Side-chain swaps in a minibinder against methyltransferase H

The target is bacterial ribosomal RNA large subunit methyltransferase H.

Target sequence: MFHIDIIAVGRMKQDPFAALWGDYAKRCSWKINLIELDGKSTADEHRKISEKIGKDGYTIMLDERGKALRSLDFSRKLEGLSAEGTTKIRFIIGGADGLSDELRKSADFLLSFGVQTWPHMLVRVMLIEQIYRAQQIIAGHPYHRES

Starting binder sequence: MESEEERRRREEEEEYLRFRGKIAKKLAKVVKTEAKNMSPEELEQVVNFMIRLFEDLLEERERAERR

Co-folded model of the target and the binder:
């Protein structure tokens, strides 16, 4: 059983994407916690992100320079983390100016959704969709290795 | 006759398809209400996300039906 924190810069209050995110979050059996941050500057955003990163758990940061994973490979990564005793996963989504080199170096893994420009709020919907999909694959629902 | 395991798998797939369809409908509403607030590039990416959801769905059905 995972406890998943999604730490994201920017607030979805009254954003049309919020309902989409909520639909996926409701369907996840893992505990999902969305932590939204605001900052007065890019540096302030990065400082607040750093304050949310604890010593325990596994930190995955979304960054275009990260590794792109297919959904099956992403699910296998999460399974592997569970087998190694990981119970807390943190996903970090930066603001419009991205993440600092210092933050990226502190990540346990850098994940990429590709090099395309995404609407900022769509990124977190894409993430929760991939988390939901990984959960389905691990539980053996429609993503069985053989069908 | 359908086994209990086959019935369970079919029902799970059907529920999954319904959920995906609901999500696609909500994305379409987001585009309708937010298009004027999005750049052409952003709109394209929302549409690409919708297409990707349906393509994944088609691939899963093809894999399940492959013989």
């Amino acid at each position: 059983m995972f406890h998943i924190d999604i730490i994201a810069v920017g607030r979805m209050k009254q954003d049309p994407f919020a309902a989409l995110w909520g639909d996926y979050a409701k369907r996840c059996s893992w505990k999902i916690n969305l932590i939204e941050l605001d900052g007065k500057s890019t540096a302030d955003e990065h400082r607040k992100i750093s304050e949310k990163i604890g010593k325990d758990g596994y930190t995955i940061m979304l960054d275009e320079r990260g590794k792109a994973l297919r959904s099956l490979d992403f699910s296998r990564k999460l399974e592997g983390l569970s087998a190694e005793g990981t119970t807390k996963i943190r996903f970090i989504i930066g603001g419009a100016d991205g993440l600092s080199d210092e933050l990226r170096k502190s990540a346990d893994f850098l994940l990429s959704f590709g090099v395309q420009t995404w609407p900022h709020m769509l990124v977190r919907v894409m993430l929760i969709e991939q988390i939901y999909r990984a959960q389905q694959i691990i539980a053996g629902h429609p993503y069985h290795r053989e069908s | 006759m359908e086994s209990e395991e086959e019935r369970r798998r079919r029902e799970e797939e059907e529920e999954y398809l319904r959920f995906r369809g609901k999500i696609a409908k909500k994305l379409a509403k987001v585009v309708k209400t937010e298009a004027k607030n999005m750049s052409p590039e952003e709109l394209e990416q929302v549409v690409n996300f919708m297409i990707r959801l349906f393509e994944d769905l088609l691939e899963e059905r093809e894999r399940a039906e492959r013989r």

All structures and changes in binding described here are computed predictions, and none has been checked by measurement.

1. Q: In the binder's first helix, Phe19 lies against target Asp23, Tyr24, Arg27 and Tyr132, and Glu34 against target Pro16. Terminal Arg67 has no steady partner. Is Phe19Leu/Glu34Ile/Arg67Lys a weaker or stronger partner than the incumbent, the best design so far?

A: Weaker, the prediction says. The mutant cannot be placed reliably. Losing the well-surrounded aromatic ring is a plausible cause, but the swaps are not separated.

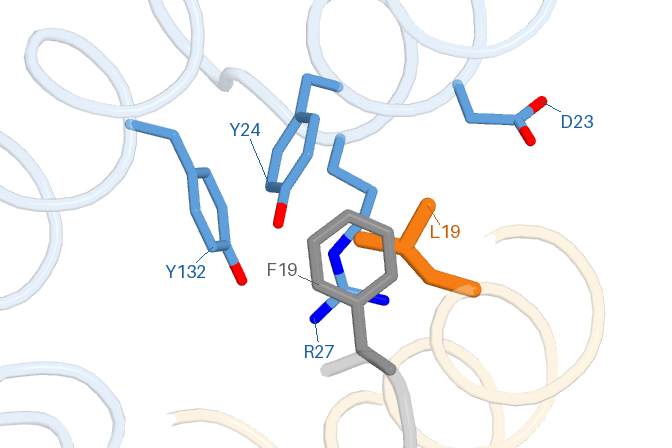
Phe19Leu beside target Asp23, Tyr24, Arg27 and Tyr132, with the old side chain gray, the new one orange and target residues blue. The close-ups each come from a single predicted structure, whose polar contacts are dashed; only those that persist from model to model count as bonds in the text.

2. Q: In the binder's second helix, Gln45 meets target Gln116 and Trp118, and Phe49 rests on target Leu122, Val125 and Met126. Does Gln45Glu/Phe49Tyr strengthen or weaken the complex?

A: It is predicted to weaken it, and no dependable pose emerges. A charge beside the tryptophan or a hydroxyl on the hydrophobic patch could each be costly.

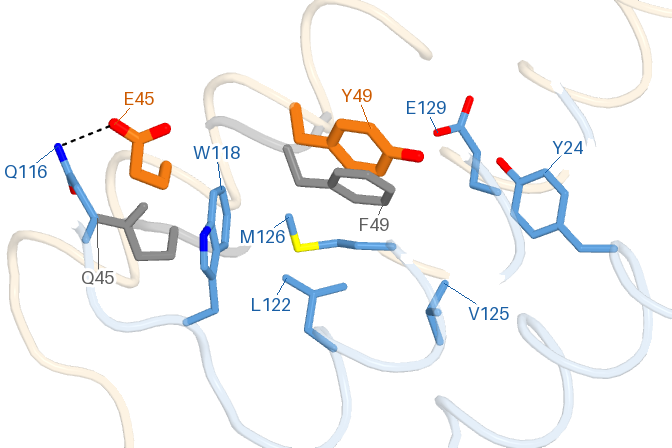
Gln45Glu/Phe49Tyr near target Gln116, Trp118, Leu122, Val125 and Met126.

3. Q: Binder Phe19 sits among target Asp23, Tyr24, Arg27 and Tyr132. Would replacing the incumbent with Phe19Ile improve our hit?

A: No, a predicted setback, with an uncertain pose. This lone swap suggests that hydrophobicity is not enough here: neither branched chain tried offers phenylalanine's broad, flat face.

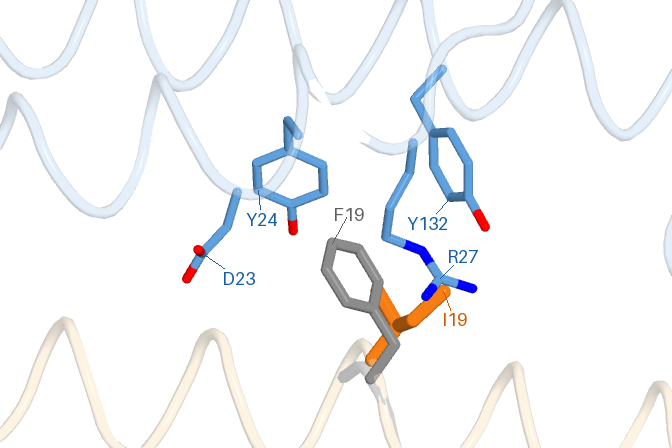
Phe19Ile, overlaid on the earlier design's pose, with target Asp23, Tyr24, Arg27 and Tyr132.

4. Q: Binder Val30, in the first helix, touches target Pro16, while Glu60, in the second, has no lasting contact. Is Val30Ile/Glu60Met a weaker or stronger partner?

A: Stronger, by prediction, and it becomes the incumbent. Ile30 keeps target Pro16 and adds Phe17 and Leu20, while Met60 reaches target Tyr143. Both probably bury more nonpolar surface, so neither gets sole credit.

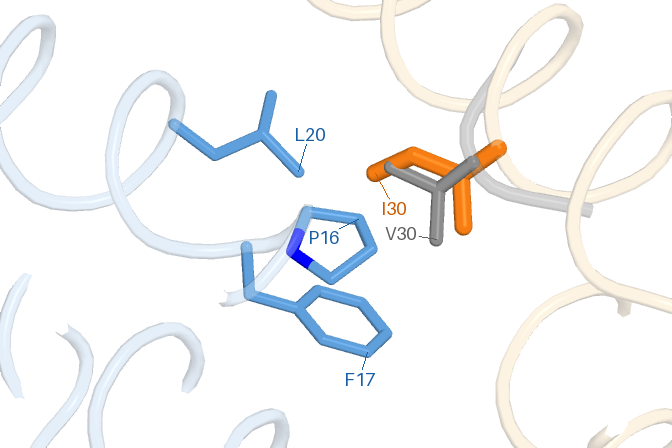
Val30Ile with target Pro16, Phe17 and Leu20.

5. Q: Binder Gln45 now lies against target Gln116, Trp118 and Pro119. Does Gln45Gly strengthen or weaken the complex?

A: It strengthens the modelled complex and is carried forward. Gly45 only grazes the target, but binder Glu41 now meets target Thr117 and binder Asn48 hydrogen-bonds to target Gln116, though some first-helix contacts lapse. Removing the side chain may let the second helix settle against this loop.

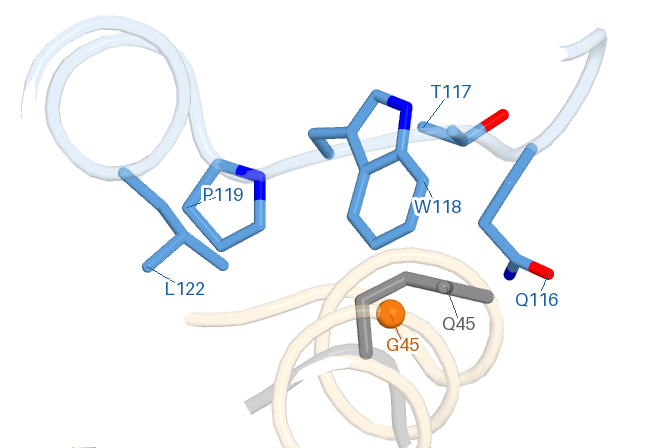
Gln45Gly with target Gln116, Thr117, Trp118, Pro119 and Leu122.

6. Q: Binder Glu34 touches target Pro16, Glu41 touches target Thr117, and Gly45 skims the same loop. Would moving to Glu34Asn/Glu41Ala/Gly45Lys improve our hit?

A: No, a large predicted setback. Asn34 and Ala41 hold no steady contacts. Lys45 lies along target Thr117, Trp118 and Pro119, but binder Asn48 loses its hydrogen bond and binder Met38 and Val46 lose contacts. Lysine may wedge the helix away, though the other swaps could contribute.

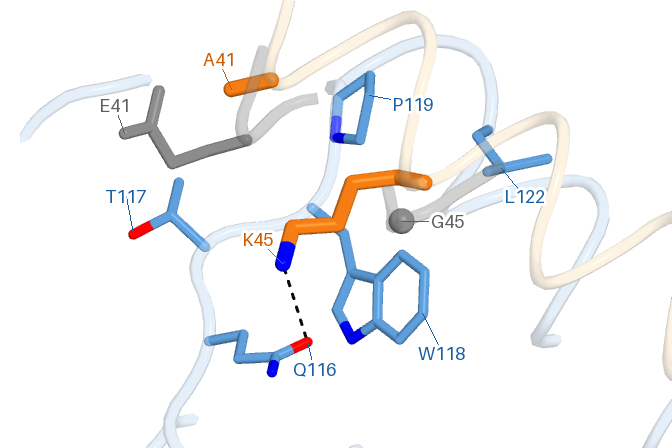
Gly45Lys/Glu41Ala with target Gln116, Thr117, Trp118 and Pro119.

7. Q: Binder Ile30 rests on target Pro16 and Phe17, and second-helix Glu44 brushes target Gln116. Is Ile30Phe/Glu44Asn a weaker or stronger partner?

A: Much weaker, the model indicates. Both new residues keep the same neighbors, but binder Glu34, Met38 and Leu53 lose contacts, despite new salt bridges to target Glu129. The ring may be too bulky for a site that accepts isoleucine.

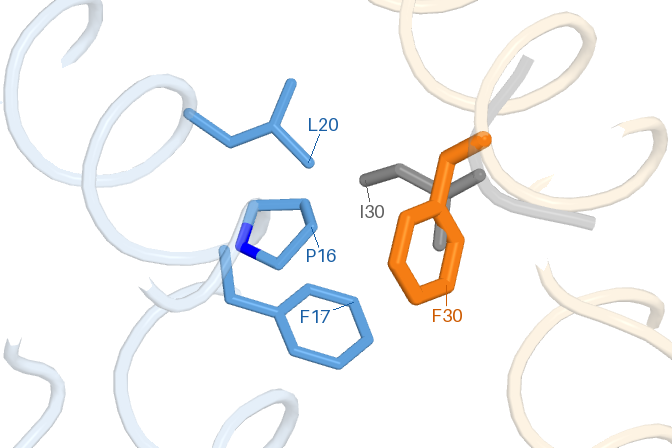
Ile30Phe with target Pro16, Phe17 and Leu20.

8. Q: In the binder's first helix, Arg9 has no steady partner and Tyr16 leans on target Tyr132. Does Arg9Gln/Tyr16Glu strengthen or weaken the complex?

A: Neither, as computed, so the incumbent stays. Gln9 remains free, while Glu16 forms a salt bridge with target Arg27 and a hydrogen bond with target Tyr132. These may just repay the loss of the ring.

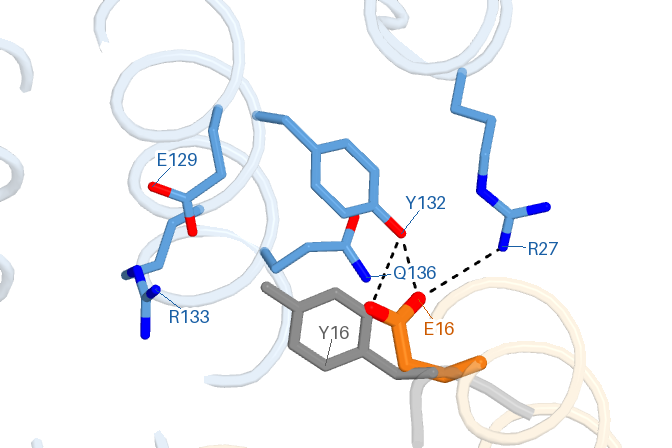
Tyr16Glu with target Arg27, Tyr132 and Arg133.

9. Q: First-helix Leu27 of the binder meets target Leu20, and binder Glu41 meets target Thr117. Would adopting Leu27Ala/Glu41His improve our hit?

A: No, a large setback is predicted. Both replacements make only glancing contact, and binder Tyr16 and Leu53 lose their partners. Alanine probably leaves a hydrophobic gap, although histidine may share the blame.

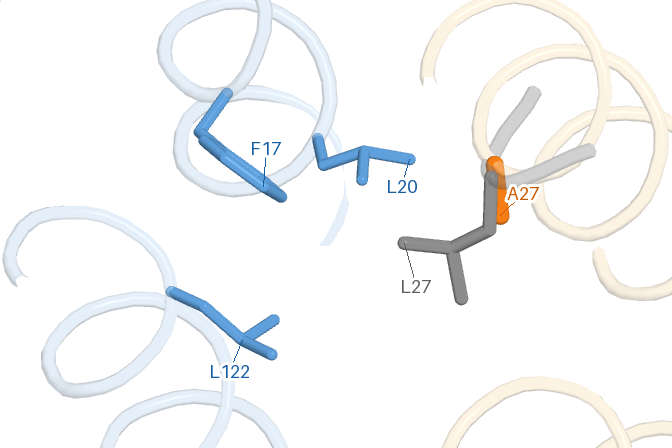
Leu27Ala with target Phe17, Leu20 and Leu122.

10. Q: Binder Glu15 forms a salt bridge with target Arg27, Tyr16 touches target Tyr132, and Leu27 touches target Leu20. Is Glu15Arg/Tyr16Phe/Leu27Asn a weaker or stronger partner?

A: Far weaker, by prediction, with no trustworthy pose. Arg15 could repel target Arg27, and Asn27 would bring a polar group to a nonpolar contact, but neither effect is isolated.

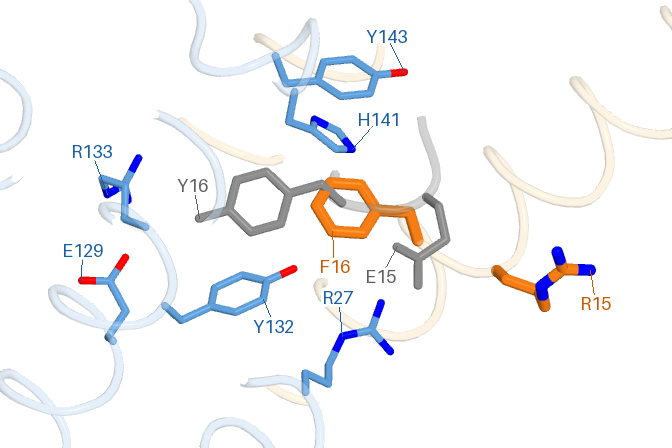
Tyr16Phe/Glu15Arg near target Arg27, Tyr132 and Tyr143.

11. Q: In the binder's second helix, Arg52 makes a backbone hydrogen bond with target Arg133, and Leu53 lies against target Glu129. Does Arg52Met/Leu53Glu strengthen or weaken the complex?

A: It weakens the predicted complex. Met52 merely brushes target Trp118, and Glu53 sits close to target Glu129, which binder Phe49 no longer touches. Charge repulsion and the lost hydrogen bond are both plausible causes.

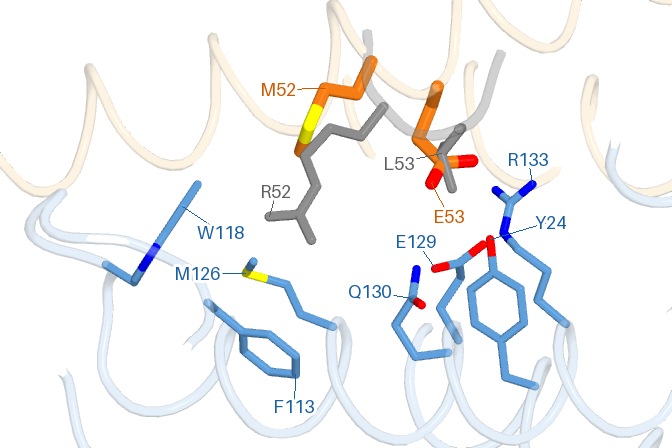
Leu53Glu/Arg52Met with target Trp118, Glu129 and Arg133.

12. Q: Binder Glu41 and Glu42 touch target Thr117 and Pro119 respectively, and Arg52 bonds to target Arg133. Would switching to Glu41Lys/Glu42Phe/Arg52Tyr improve our hit?

A: No, a computed setback. Tyr52 hydrogen-bonds to target Glu129, Gln130 and Arg133, and Phe42 keeps target Pro119. However, Lys41 hardly reaches the target and binder Val46 loses target Pro119. A poorer fit at the loop may outweigh the new bonds.

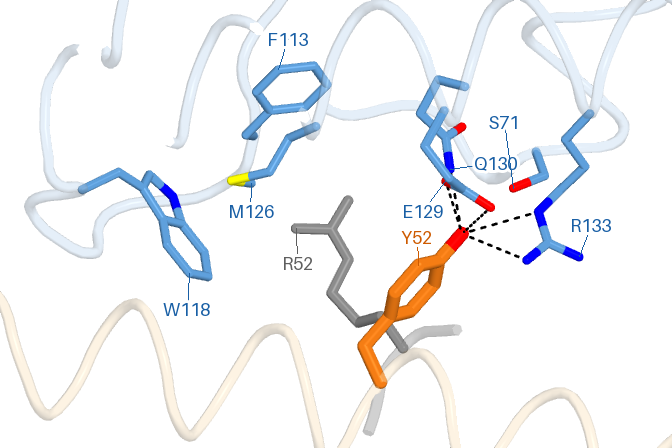
Arg52Tyr with target Glu129, Gln130 and Arg133.

13. Q: Binder Glu44 lightly touches target Gln116. Is Glu44Ala a weaker or stronger partner?

A: Neither, the prediction suggests, and the swap is not kept. Ala44 has no steady contact, while binder Arg52 gains one with target Trp118. Position 44 seems peripheral, which points toward Ile30Phe as the likelier problem in mutant 7.

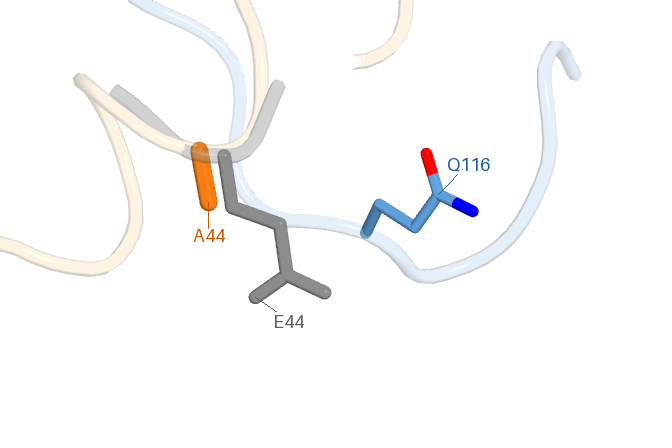
Glu44Ala beside target Gln116.

14. Q: Binder Tyr16 rests on target Tyr132, and Phe49 on target Leu122, Val125, Met126 and Glu129. Does Tyr16Glu/Phe49Tyr strengthen or weaken the complex?

A: It greatly weakens the modelled complex. The binder takes a different pose, in which Glu16 has no steady partner and Tyr49 keeps only target Leu122 and Met126. Since Tyr16Glu was tolerated in mutant 8, the likely cause is a hydroxyl that fits the hydrophobic patch poorly.

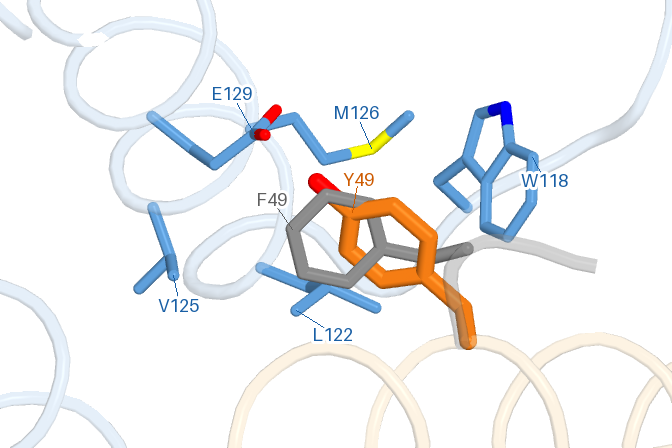
Phe49Tyr with target Leu122, Val125, Met126 and Glu129.

15. Q: Binder Glu15 pairs with target Arg27, Tyr16 touches target Tyr132, and Met38, in the loop between the helices, touches target Phe17. Would taking Glu15Ser/Tyr16Glu/Met38Phe improve our hit?

A: Yes, a predicted improvement, and all three swaps are kept. Ser15 hydrogen-bonds to target Arg27, while Glu16 takes over the salt bridge and bonds to target Tyr132. Phe38 spans target Phe17 and Pro119. Tyr16Glu brought no gain in mutant 8, so the benefit may lie in the other swaps or in the combination.

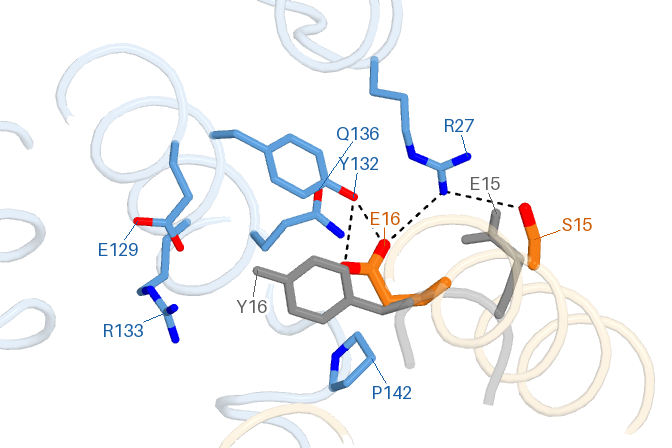
Tyr16Glu/Glu15Ser with target Arg27 and Tyr132.

16. Q: Binder Met1 has no steady contact. In the first helix, Glu13 touches target Pro142 and Lys22 forms a salt bridge with target Asp23. Is Met1Gly/Glu13Asp/Lys22Met a weaker or stronger partner?

A: Apparently neither, as computed, so the incumbent stays. Gly1 is free, Asp13 scarcely reaches target Pro142, and Met22 lies against target Asp23 without the charge pairing. These contacts seem to contribute little.

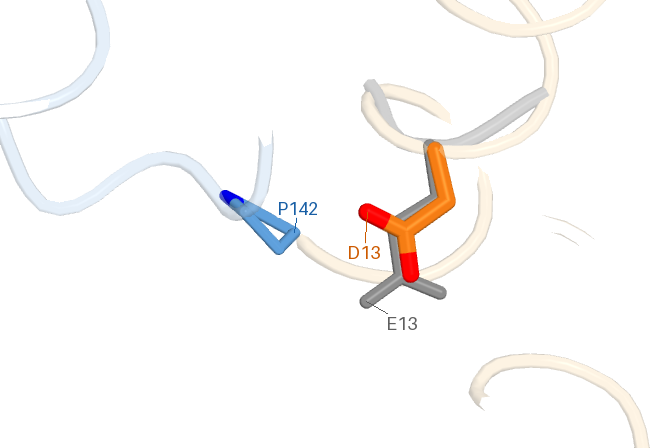
Glu13Asp beside target Pro142.

The best design overall is mutant 15, which carries Glu15Ser/Tyr16Glu/Val30Ile/Met38Phe/Gln45Gly/Glu60Met. It is predicted to bind far better than the starting design, with a confidently modelled interface.

Final binder sequence: MESEEERRRREEEESELRFRGKIAKKLAKIVKTEAKNFSPEELEGVVNFMIRLFEDLLEMRERAERR

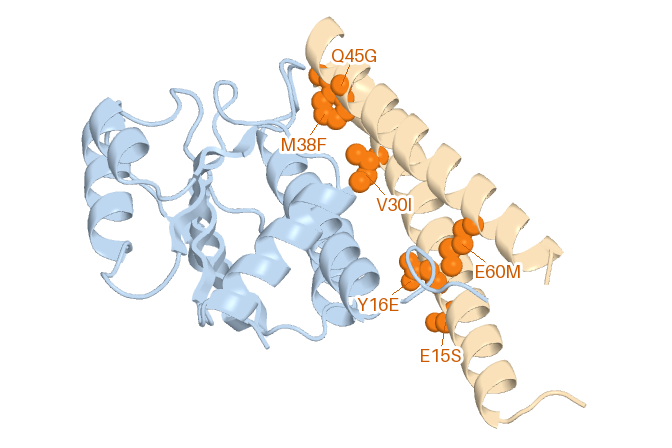
The final complex, with the target pale blue, the binder pale orange and side chains that differ from the start as orange spheres.

What does this target want from a binder? The predictions favor two phenylalanine anchors: binder Phe19 against target Tyr24, Arg27 and Tyr132, and binder Phe49 on target Leu122, Val125 and Met126. They also favor nonpolar cover for target Pro16, Phe17, Leu20 and Pro119, shared among binder Leu27, Ile30 and Phe38. Binder Met60 adds a contact with target Pro142, though its benefit, like that of Ile30 and Phe38, is seen only in combination.

Beside the target loop from Gln116 to Pro119, the predictions favor glycine at binder position 45. Target Arg27 suits an acidic partner and a hydrogen-bonding one, here binder Glu16 and Ser15, and binder Asp56 pairs with target Arg133. Binder position 44 appears tolerant, as do 1, 13 and 22 for the swaps tried.

The clearest thing to avoid in the binder is a branched aliphatic chain at 19, followed by tyrosine at 49. On evidence from combined swaps, the predictions also disfavor a small or polar residue at 27, a bulky ring at 30, a charged side chain at 45, replacing Glu41, and like charges facing target Arg27 or Glu129.